# Mutants of a nanobody against a Methylocystaceae metal-binding protein

Target, a Methylocystaceae metal-binding protein (possibly a single domain): MSKSDVRIVVCVSCRDAGDPDRRPGEAFLAALRARLAERALDLTADQVECLAVCKRPATIALAGQGKWTYVIGDLTPAAVDDVIDSALRFAESENGIVAWKDRPVCFRKGVVSRTPPL

Starting binder, a nanobody: QVQLQESGGGLVQAGGSLRLSCAVSGSISDFPLVGWYRQAPGKQREFVASITRKGRTFYRDSVKGRFTISRDNAKNTVYLQMNSLKPEDTAVYYCNALGRSSSSSGTLEDYWGQGTQVTVSS

This is the structural model for those sequences.
Amino acid sequence: MSKSDVRIVVCVSCRDAGDPDRRPGEAFLAALRARLAERALDLTADQVECLAVCKRPATIALAGQGKWTYVIGDLTPAAVDDVIDSALRFAESENGIVAWKDRPVCFRKGVVSRTPPL
Amino acid sequence: QVQLQESGGGLVQAGGSLRLSCAVSGSISDFPLVGWYRQAPGKQREFVASITRKGRTFYRDSVKGRFTISRDNAKNTVYLQMNSLKPEDTAVYYCNALGRSSSSSGTLEDYWGQGTQVTVSS
């Protein structure tokens, strides 16, 4: 296992409600991948057609083995570093739970759901 | 208002070693990543190494096994131990911190030092 078990899963299919020609997840994923590669970070960035949160794009899921899964919406490319910070804190937590006072802003108000590990 | 001060650069023979230091000061509430970049004349600045809050490290492939990043939290200082130096390592080395200003809730920014010259003679 040469990479972290933490995955950042980006919804790339949802359109912007205010501009239906935009797919905010595509821009977010591109910016995220560029930043991860730049810093040689071992966080996995995957895409998915939908996370069923089309009214709050861009949307991601933070997931990892044995960890709670978080869905986070309302992300823009300006938030890529906050998402990376959140993913690093998530990775450092054995079950994925990060204390509320330690969460970046995107990992507080933007959380849509939290699902226990299976 | 965040200040990064590099030191430890200089001229060294190929195969030699140098230790760079970066002192971090100012009003920073959190540093998820602190590290080093370098820039050779006529080239773009490139990532060298970084270290997280909990001490996890990341390296550019070309320096892996030769360079070691570490931190001393009591001194707010990050070190880059550079061994087996090659002429290709010649560059200005910049300390970088990804951090939050105390006046800016949740906003991460890159902060940069002024740079220290490392020259490796053949």

The site centered on two helical stretches of the target, Arg35 to Arg39 and Asp81 to Glu92, and the loop from Ala40 to Asp42. It mixed charged side chains with the nonpolar Ala40, Leu41 and Leu88. Numbering is sequential along each chain and follows no antibody scheme. All structures were computer models, and all effects on binding were predicted from them, not measured.

## 1. Pro32Ile/Leu108His

The binder's Pro32 (CDR1) lay against target Asp85, and its Leu108 (CDR3) against Asp81 and Asp85. In this mutant, the predicted hold on the target was stronger, and it became the running best.

Ile32 additionally reached target Leu88. His108 hydrogen-bonded to target Asp82 and Asp85 and touched Asp81 and Pro104, while binder Arg100 lost its salt bridges to Asp82 and Asp85. Added nonpolar contact and a hydrogen-bond donor among carboxylates could each have helped.

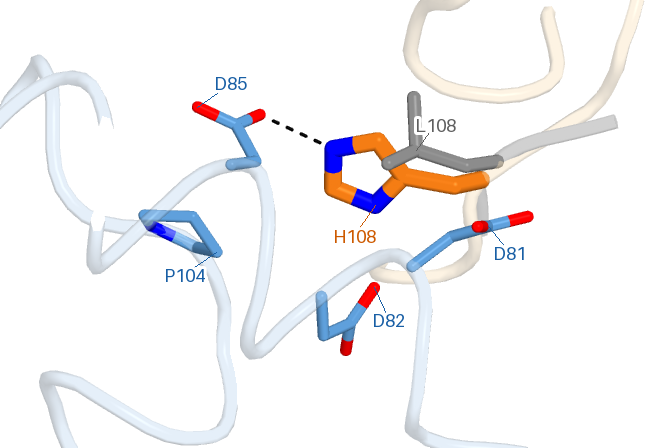
Leu108His beside target Asp81, Asp82, Asp85 and Pro104; in close-ups, the old side chain is gray, the new one orange and the target's residues blue. Only one of the repeated predictions is pictured each time, with dashes for its possible hydrogen bonds; only those that persist from model to model count as bonds in the text.

## 2. Arg53Tyr/Leu98Ile

Binder Arg53 (CDR2) formed a salt bridge with target Glu92, close to the like-charged Arg89. Binder Leu98 (CDR3) touched target Arg39 and Asp81. Relative to the running best, the pair weakened the predicted association.

Tyr53 rested on Arg89 and Glu92, while Ile98 retained only Arg39. Either the lost salt bridge or a poorer fit of the β-branched isoleucine could have been responsible.

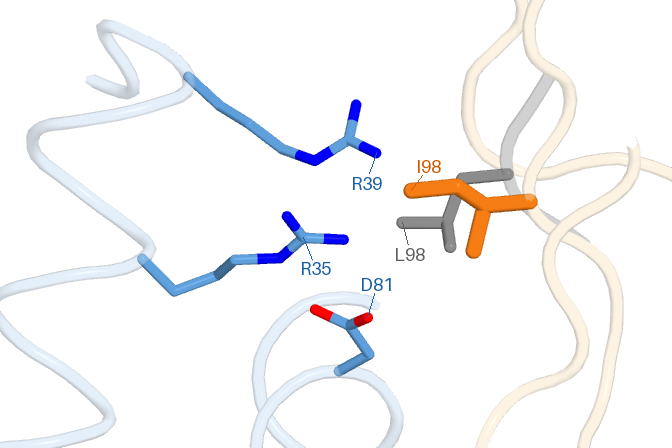
Leu98Ile with target Arg35, Arg39 and Asp81.

## 3. Arg56Tyr/His108Arg

Binder Arg56 (CDR2) paired with target Asp42, and His108 sat among the target's Asp81, Asp82, Asp85 and Pro104. With both mutations applied, binding was expected to persist about unchanged, and the running best was retained.

Tyr56 hydrogen-bonded to the backbone of target Met1 and touched Lys3. The binder's new Arg108 found no stable partner, despite the nearby acids. New backbone hydrogen bonds from binder Asp30 and Lys54 to target Arg89 and Glu92 may have offset the losses.

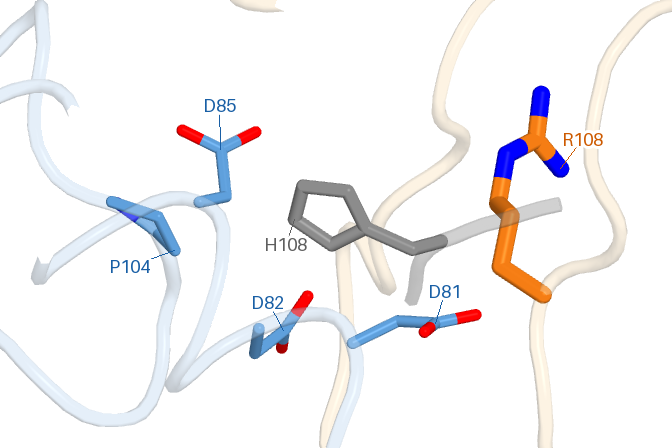
His108Arg with target Asp81, Asp82, Asp85 and Pro104.

## 4. Arg53His/Arg56His

These binder arginines formed salt bridges with target Glu92 and Asp42, respectively. The mutant was predicted to bind far worse than the running best.

His53 only grazed Glu92, and His56 lay against target Met1 and Glu92. The hydrogen bonds from binder Tyr37 to target Glu38 and from binder His108 to target Asp85 also disappeared. Histidine is shorter than arginine and mostly neutral, so losing both bridges at once with little compensation was a plausible cause.

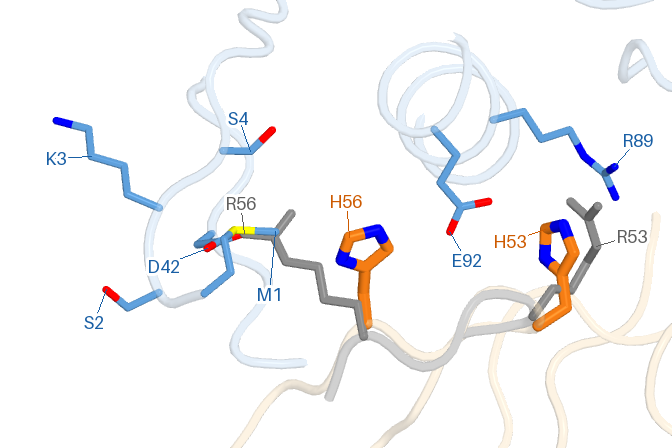
Arg53His and Arg56His with target Met1 to Ser4, Asp42, Arg89 and Glu92.

## 5. Leu33Glu/Arg56Pro

Binder Leu33 (CDR1) nestled against target Leu41 and Leu88, and Arg56 paired with target Asp42. For the binder carrying these mutations, the predicted association was strongly disfavored relative to the running best.

No reliable complex emerged, so new contacts could not be assigned. A carboxylate between two leucines would be costly to bury, and proline might have distorted CDR2 besides removing its salt bridge to Asp42.

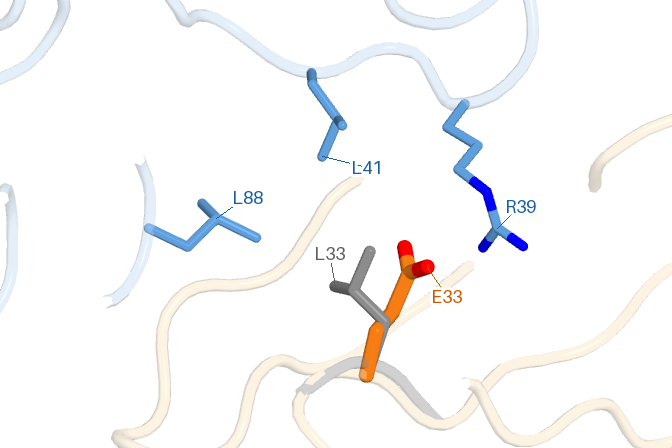
Leu33Glu laid onto the earlier design's pose, with target Arg39, Leu41 and Leu88.

## 6. Phe58Tyr/His108Leu

Binder Phe58 (CDR2) covered target Ala40, Leu41 and Asp42, while His108 hydrogen-bonded to target Asp82 and Asp85. In this mutant, the modelled hold on the target was weaker.

Tyr58 gained a hydrogen bond to Asp42 but left Ala40. Leu108 touched Asp81 and Asp82 without hydrogen bonding, and binder Arg100 recovered its bridges to Asp82 and Asp85. Those gains apparently did not cover the losses, which included binder Ile32's contact with target Leu88.

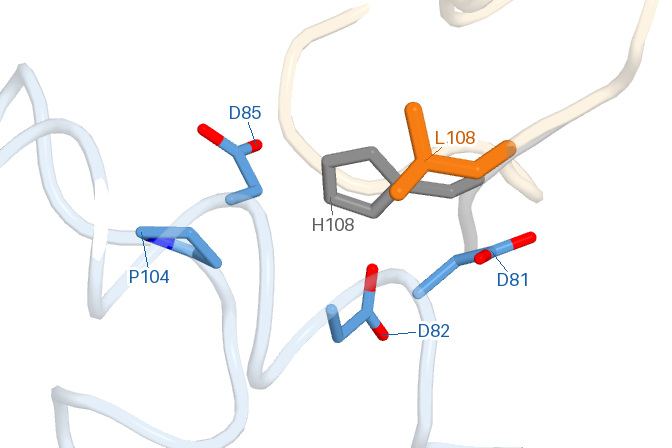
His108Leu with target Asp81, Asp82, Asp85 and Pro104.

## 7. Thr52His/Asp110Glu

Binder Thr52 (CDR2) only brushed target Glu92, whereas Asp110 (CDR3) bridged target Arg35 and Arg39, near the like-charged Asp81. Relative to the running best, these mutations greatly weakened the predicted association.

The binder could not be placed with confidence. Glutamate kept the charge, but its extra methylene may have misaligned it with the two arginines. Alternatively, the histidine ring may have crowded CDR2.

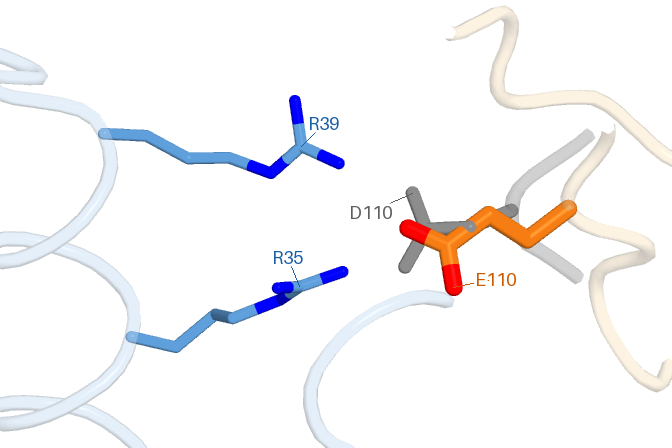
Asp110Glu laid onto the earlier design's pose, with target Arg35 and Arg39.

## 8. Phe58Leu/Arg100Ile

Binder Phe58 spanned target Ala40 to Asp42. Binder Arg100 (CDR3) hydrogen-bonded to the backbone of target Arg103, near the target's Arg108. With both replaced, binding was expected to weaken.

Leu58 reached only Leu41, and Ile100 made marginal contact with target Asp85 and Arg89. Binder Ile32 and Leu33 both lost target Leu88. Reduced nonpolar coverage and the missing hydrogen bond were both likely contributors.

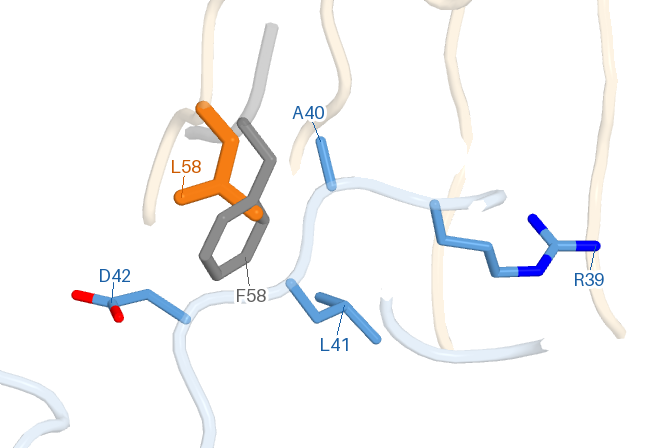
Phe58Leu with target Arg39, Ala40, Leu41 and Asp42.

## 9. Ile32Asn/Tyr59Trp

Binder Ile32 lay on target Asp85 and Leu88, while Tyr59 (CDR2) scarcely met target Ala40. The mutant was predicted to bind far worse than the running best.

Its position on the target was uncertain. A polar amide would be a poor partner for Leu88, although disturbance of CDR2 by the bulky tryptophan could not be excluded.

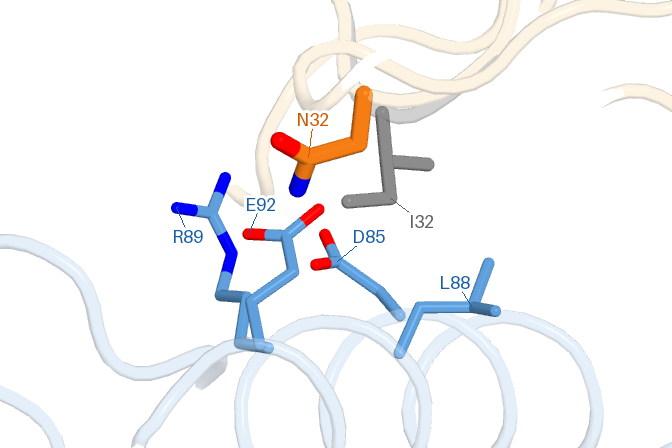
Ile32Asn laid onto the earlier design's pose, with target Asp85, Leu88, Arg89 and Glu92.

## 10. Ile32Tyr/Phe58Met

Binder Ile32 contacted target Asp85 and Leu88, and Phe58 lay over the target's Ala40 to Asp42 loop. For the binder carrying this pair, the computed association was strongly disfavored.

No dependable binding mode was found. Tyrosine may have been too large for the space against the helix, and flexible methionine may have been a poor substitute for a flat ring.

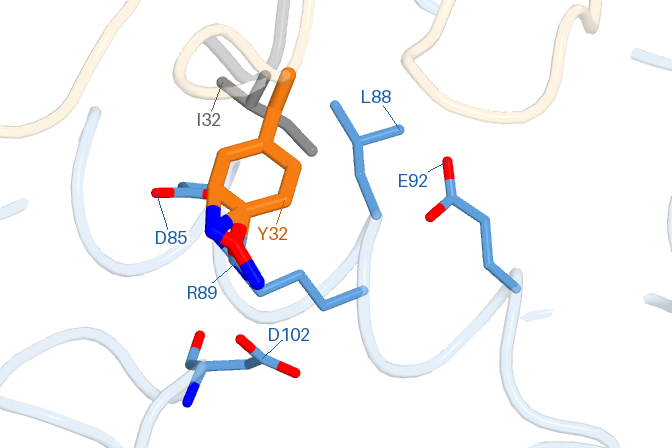
Ile32Tyr with target Asp85, Leu88, Arg89, Glu92 and Asp102.

## 11. Arg53Tyr/Tyr59Phe

Binder Arg53 paired with target Glu92 beside Arg89, and Tyr59 grazed target Ala40. In this mutant, the predicted hold on the target was stronger, and it became the running best.

Tyr53 and Phe59 touched Glu92 and Ala40 only lightly. Binder Ile32 gained target Arg89 and binder Arg100 bridged to target Asp85, although binder His108 lost target Asp82. Relief of repulsion with Arg89 may have helped. Arg53Tyr had also been present in mutant 2, so the opposite outcomes pointed to a cost of Leu98Ile, a benefit of Tyr59Phe, or both.

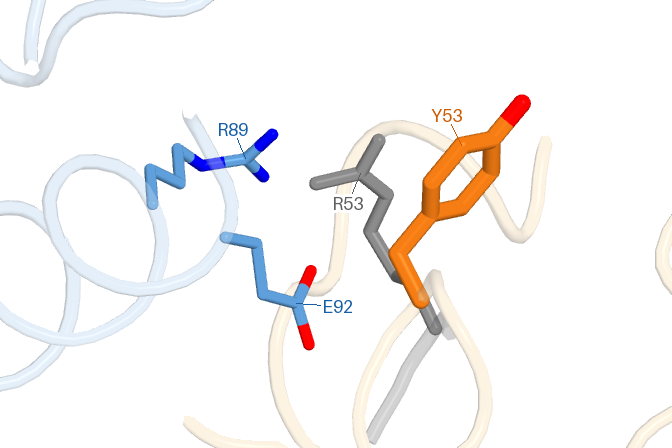
Arg53Tyr with target Arg89 and Glu92.

## 12. Lys54His/Asp110Trp

Binder Lys54 (CDR2) lay against target Glu92, with hydrogen bonds involving both backbones. Binder Asp110 bridged target Arg35 and Arg39. Relative to the running best, the pair sharply weakened the predicted association.

The model gave no trustworthy arrangement. Tryptophan could form neither salt bridge, and histidine may have loosened the grip on Glu92. Together with mutant 7, this suggested a need for aspartate at position 110, though neither mutant isolated it.

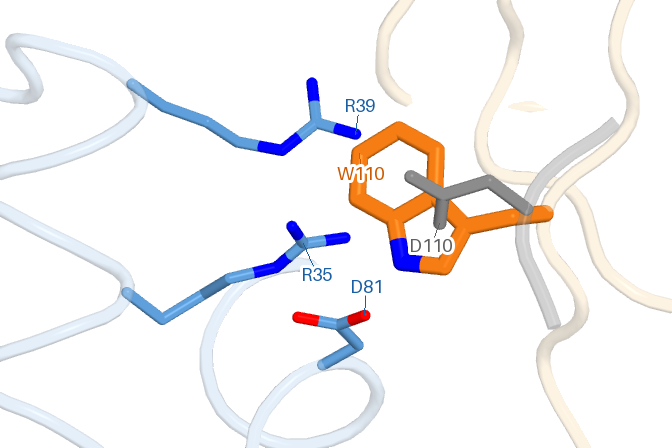
Asp110Trp laid onto the earlier design's pose, with target Arg35, Arg39 and Asp81.

## 13. Gly99Ile/Ser101Lys

In the binder's CDR3, Gly99 skimmed target Asp81 and Asp82, and Ser101 hydrogen-bonded to Asp82 through backbone and side chain. With these mutations applied, binding was expected to weaken.

Neither new residue held a persistent contact, and binder Ile32 lost target Leu88 and Arg89. Larger side chains may have reshaped the loop, leaving the lysine unable to exploit the acidic surface.

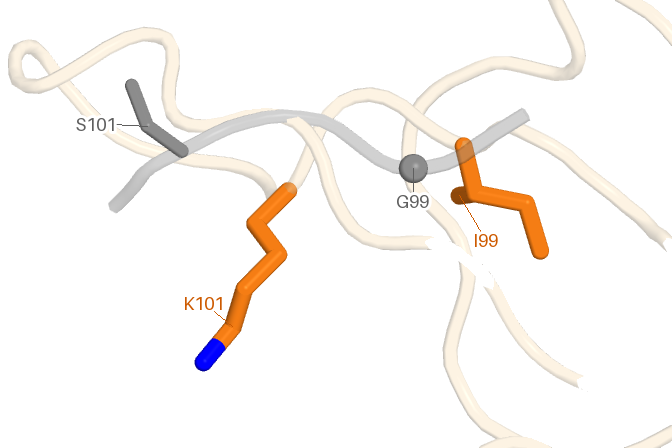
Gly99Ile and Ser101Lys, with the old binder laid onto the new pose and no target residue close enough to draw.

## 14. Ser102Glu/Thr107Tyr

Neither Ser102 nor Thr107, both in the binder's CDR3, made lasting contact with the target. The mutant was predicted to bind better and became the running best.

Tyr107 settled onto target Ala78 and Ala79, while Glu102 remained unengaged. Binder His108 gained a backbone hydrogen bond to target Asp82, and binder Arg100 lost its bridge to Asp85. A ring covering two small nonpolar residues offered the simplest explanation, but an indirect effect of Glu102 remained possible.

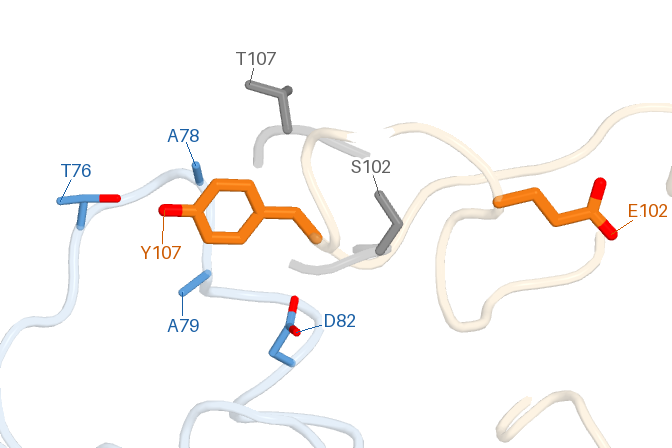
Ser102Glu and Thr107Tyr, with the old binder laid onto the new pose, beside target Thr76, Ala78, Ala79 and Asp82.

## 15. Phe58Trp/Asn96Gln

Binder Phe58 rested on target Ala40 and Leu41, and Asn96 (CDR3) hydrogen-bonded to target Arg39. For the binder carrying these mutations, the predicted association was disfavored relative to the running best.

Trp58 touched target Leu41 and Leu88 and hydrogen-bonded to Asp42, but left Ala40. Gln96 lost the hydrogen bond, and the binder's framework residues Tyr37 and Phe47 lost target Glu38. The larger side chains may have shifted the binder off this helix.

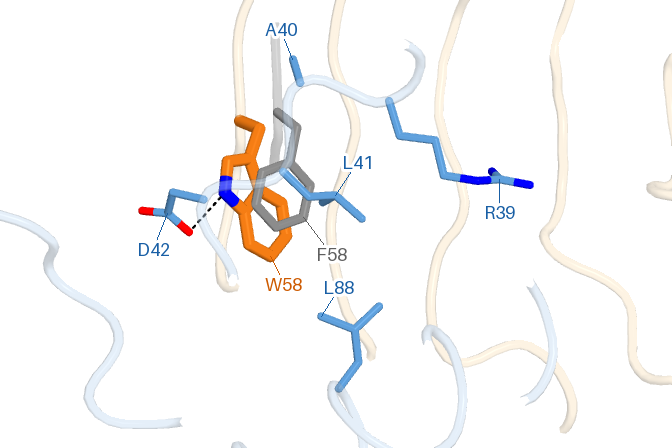
Phe58Trp with target Arg39, Ala40, Leu41, Asp42 and Leu88.

## 16. Leu98Val/Gly106Glu

Binder Leu98 lay against target Asp81, and Gly106 (CDR3) brushed target Asp82. In this mutant, the modelled hold on the target was weaker.

Val98 still touched Asp81, and Glu106 grazed target Asp82 and Val105, so the contacts did not explain the decline. β-branching at position 98, as in mutant 2, or an added acid near Asp82 might have contributed.

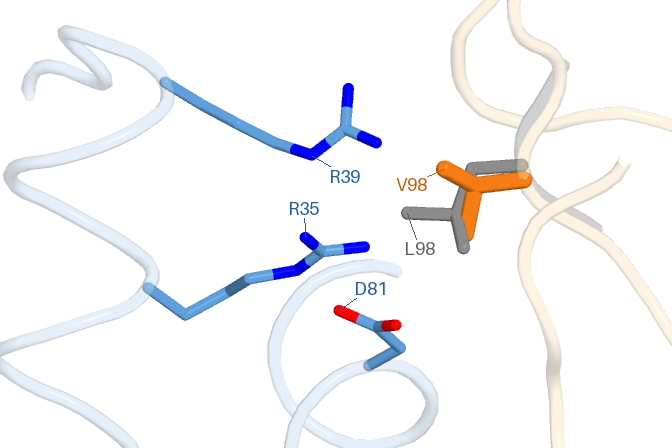
Leu98Val with target Arg35, Arg39 and Asp81.

## Best design and the target's preferences

Mutant 14 was the overall best, carrying Pro32Ile/Arg53Tyr/Tyr59Phe/Ser102Glu/Thr107Tyr/Leu108His. It was predicted to bind far better than the starting nanobody, with a confidently modelled interface.

Final sequence: QVQLQESGGGLVQAGGSLRLSCAVSGSISDFILVGWYRQAPGKQREFVASITYKGRTFFRDSVKGRFTISRDNAKNTVYLQMNSLKPEDTAVYYCNALGRSESSSGYHEDYWGQGTQVTVSS

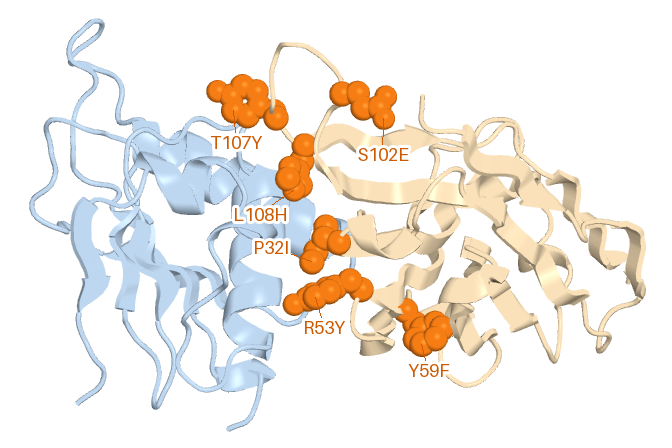
The final complex, with the target pale blue, the binder pale orange and side chains differing from the start as orange spheres.

Because mutations came in pairs, preferences at single positions remained inferences. The predictions favored aliphatic binder residues, Ile32 and Leu33, over target Leu88 and Leu41. They also favored binder aromatics: Phe58 on target Ala40 and Leu41, Tyr53 on Arg89 and Glu92, and Tyr107 on Ala78 and Ala79.

Around target Arg35, Glu38 and Arg39, they favored retaining the binder's short, acidic Asp110, hydrogen-bonding Asn96 and Tyr37, and aromatic Phe47. The target's Asp81, Asp82 and Asp85 were well served by binder Leu98 and His108, and Asp42 by binder Arg56, although one mutant replaced both His108 and Arg56 with little predicted change.

The predictions disfavored mutants with polar or bulky residues at binder position 32, a charge at 33, histidines at both 53 and 56, β-branching at 98, larger residues at 99 and 101, or any tested replacement of Phe58 or Asp110.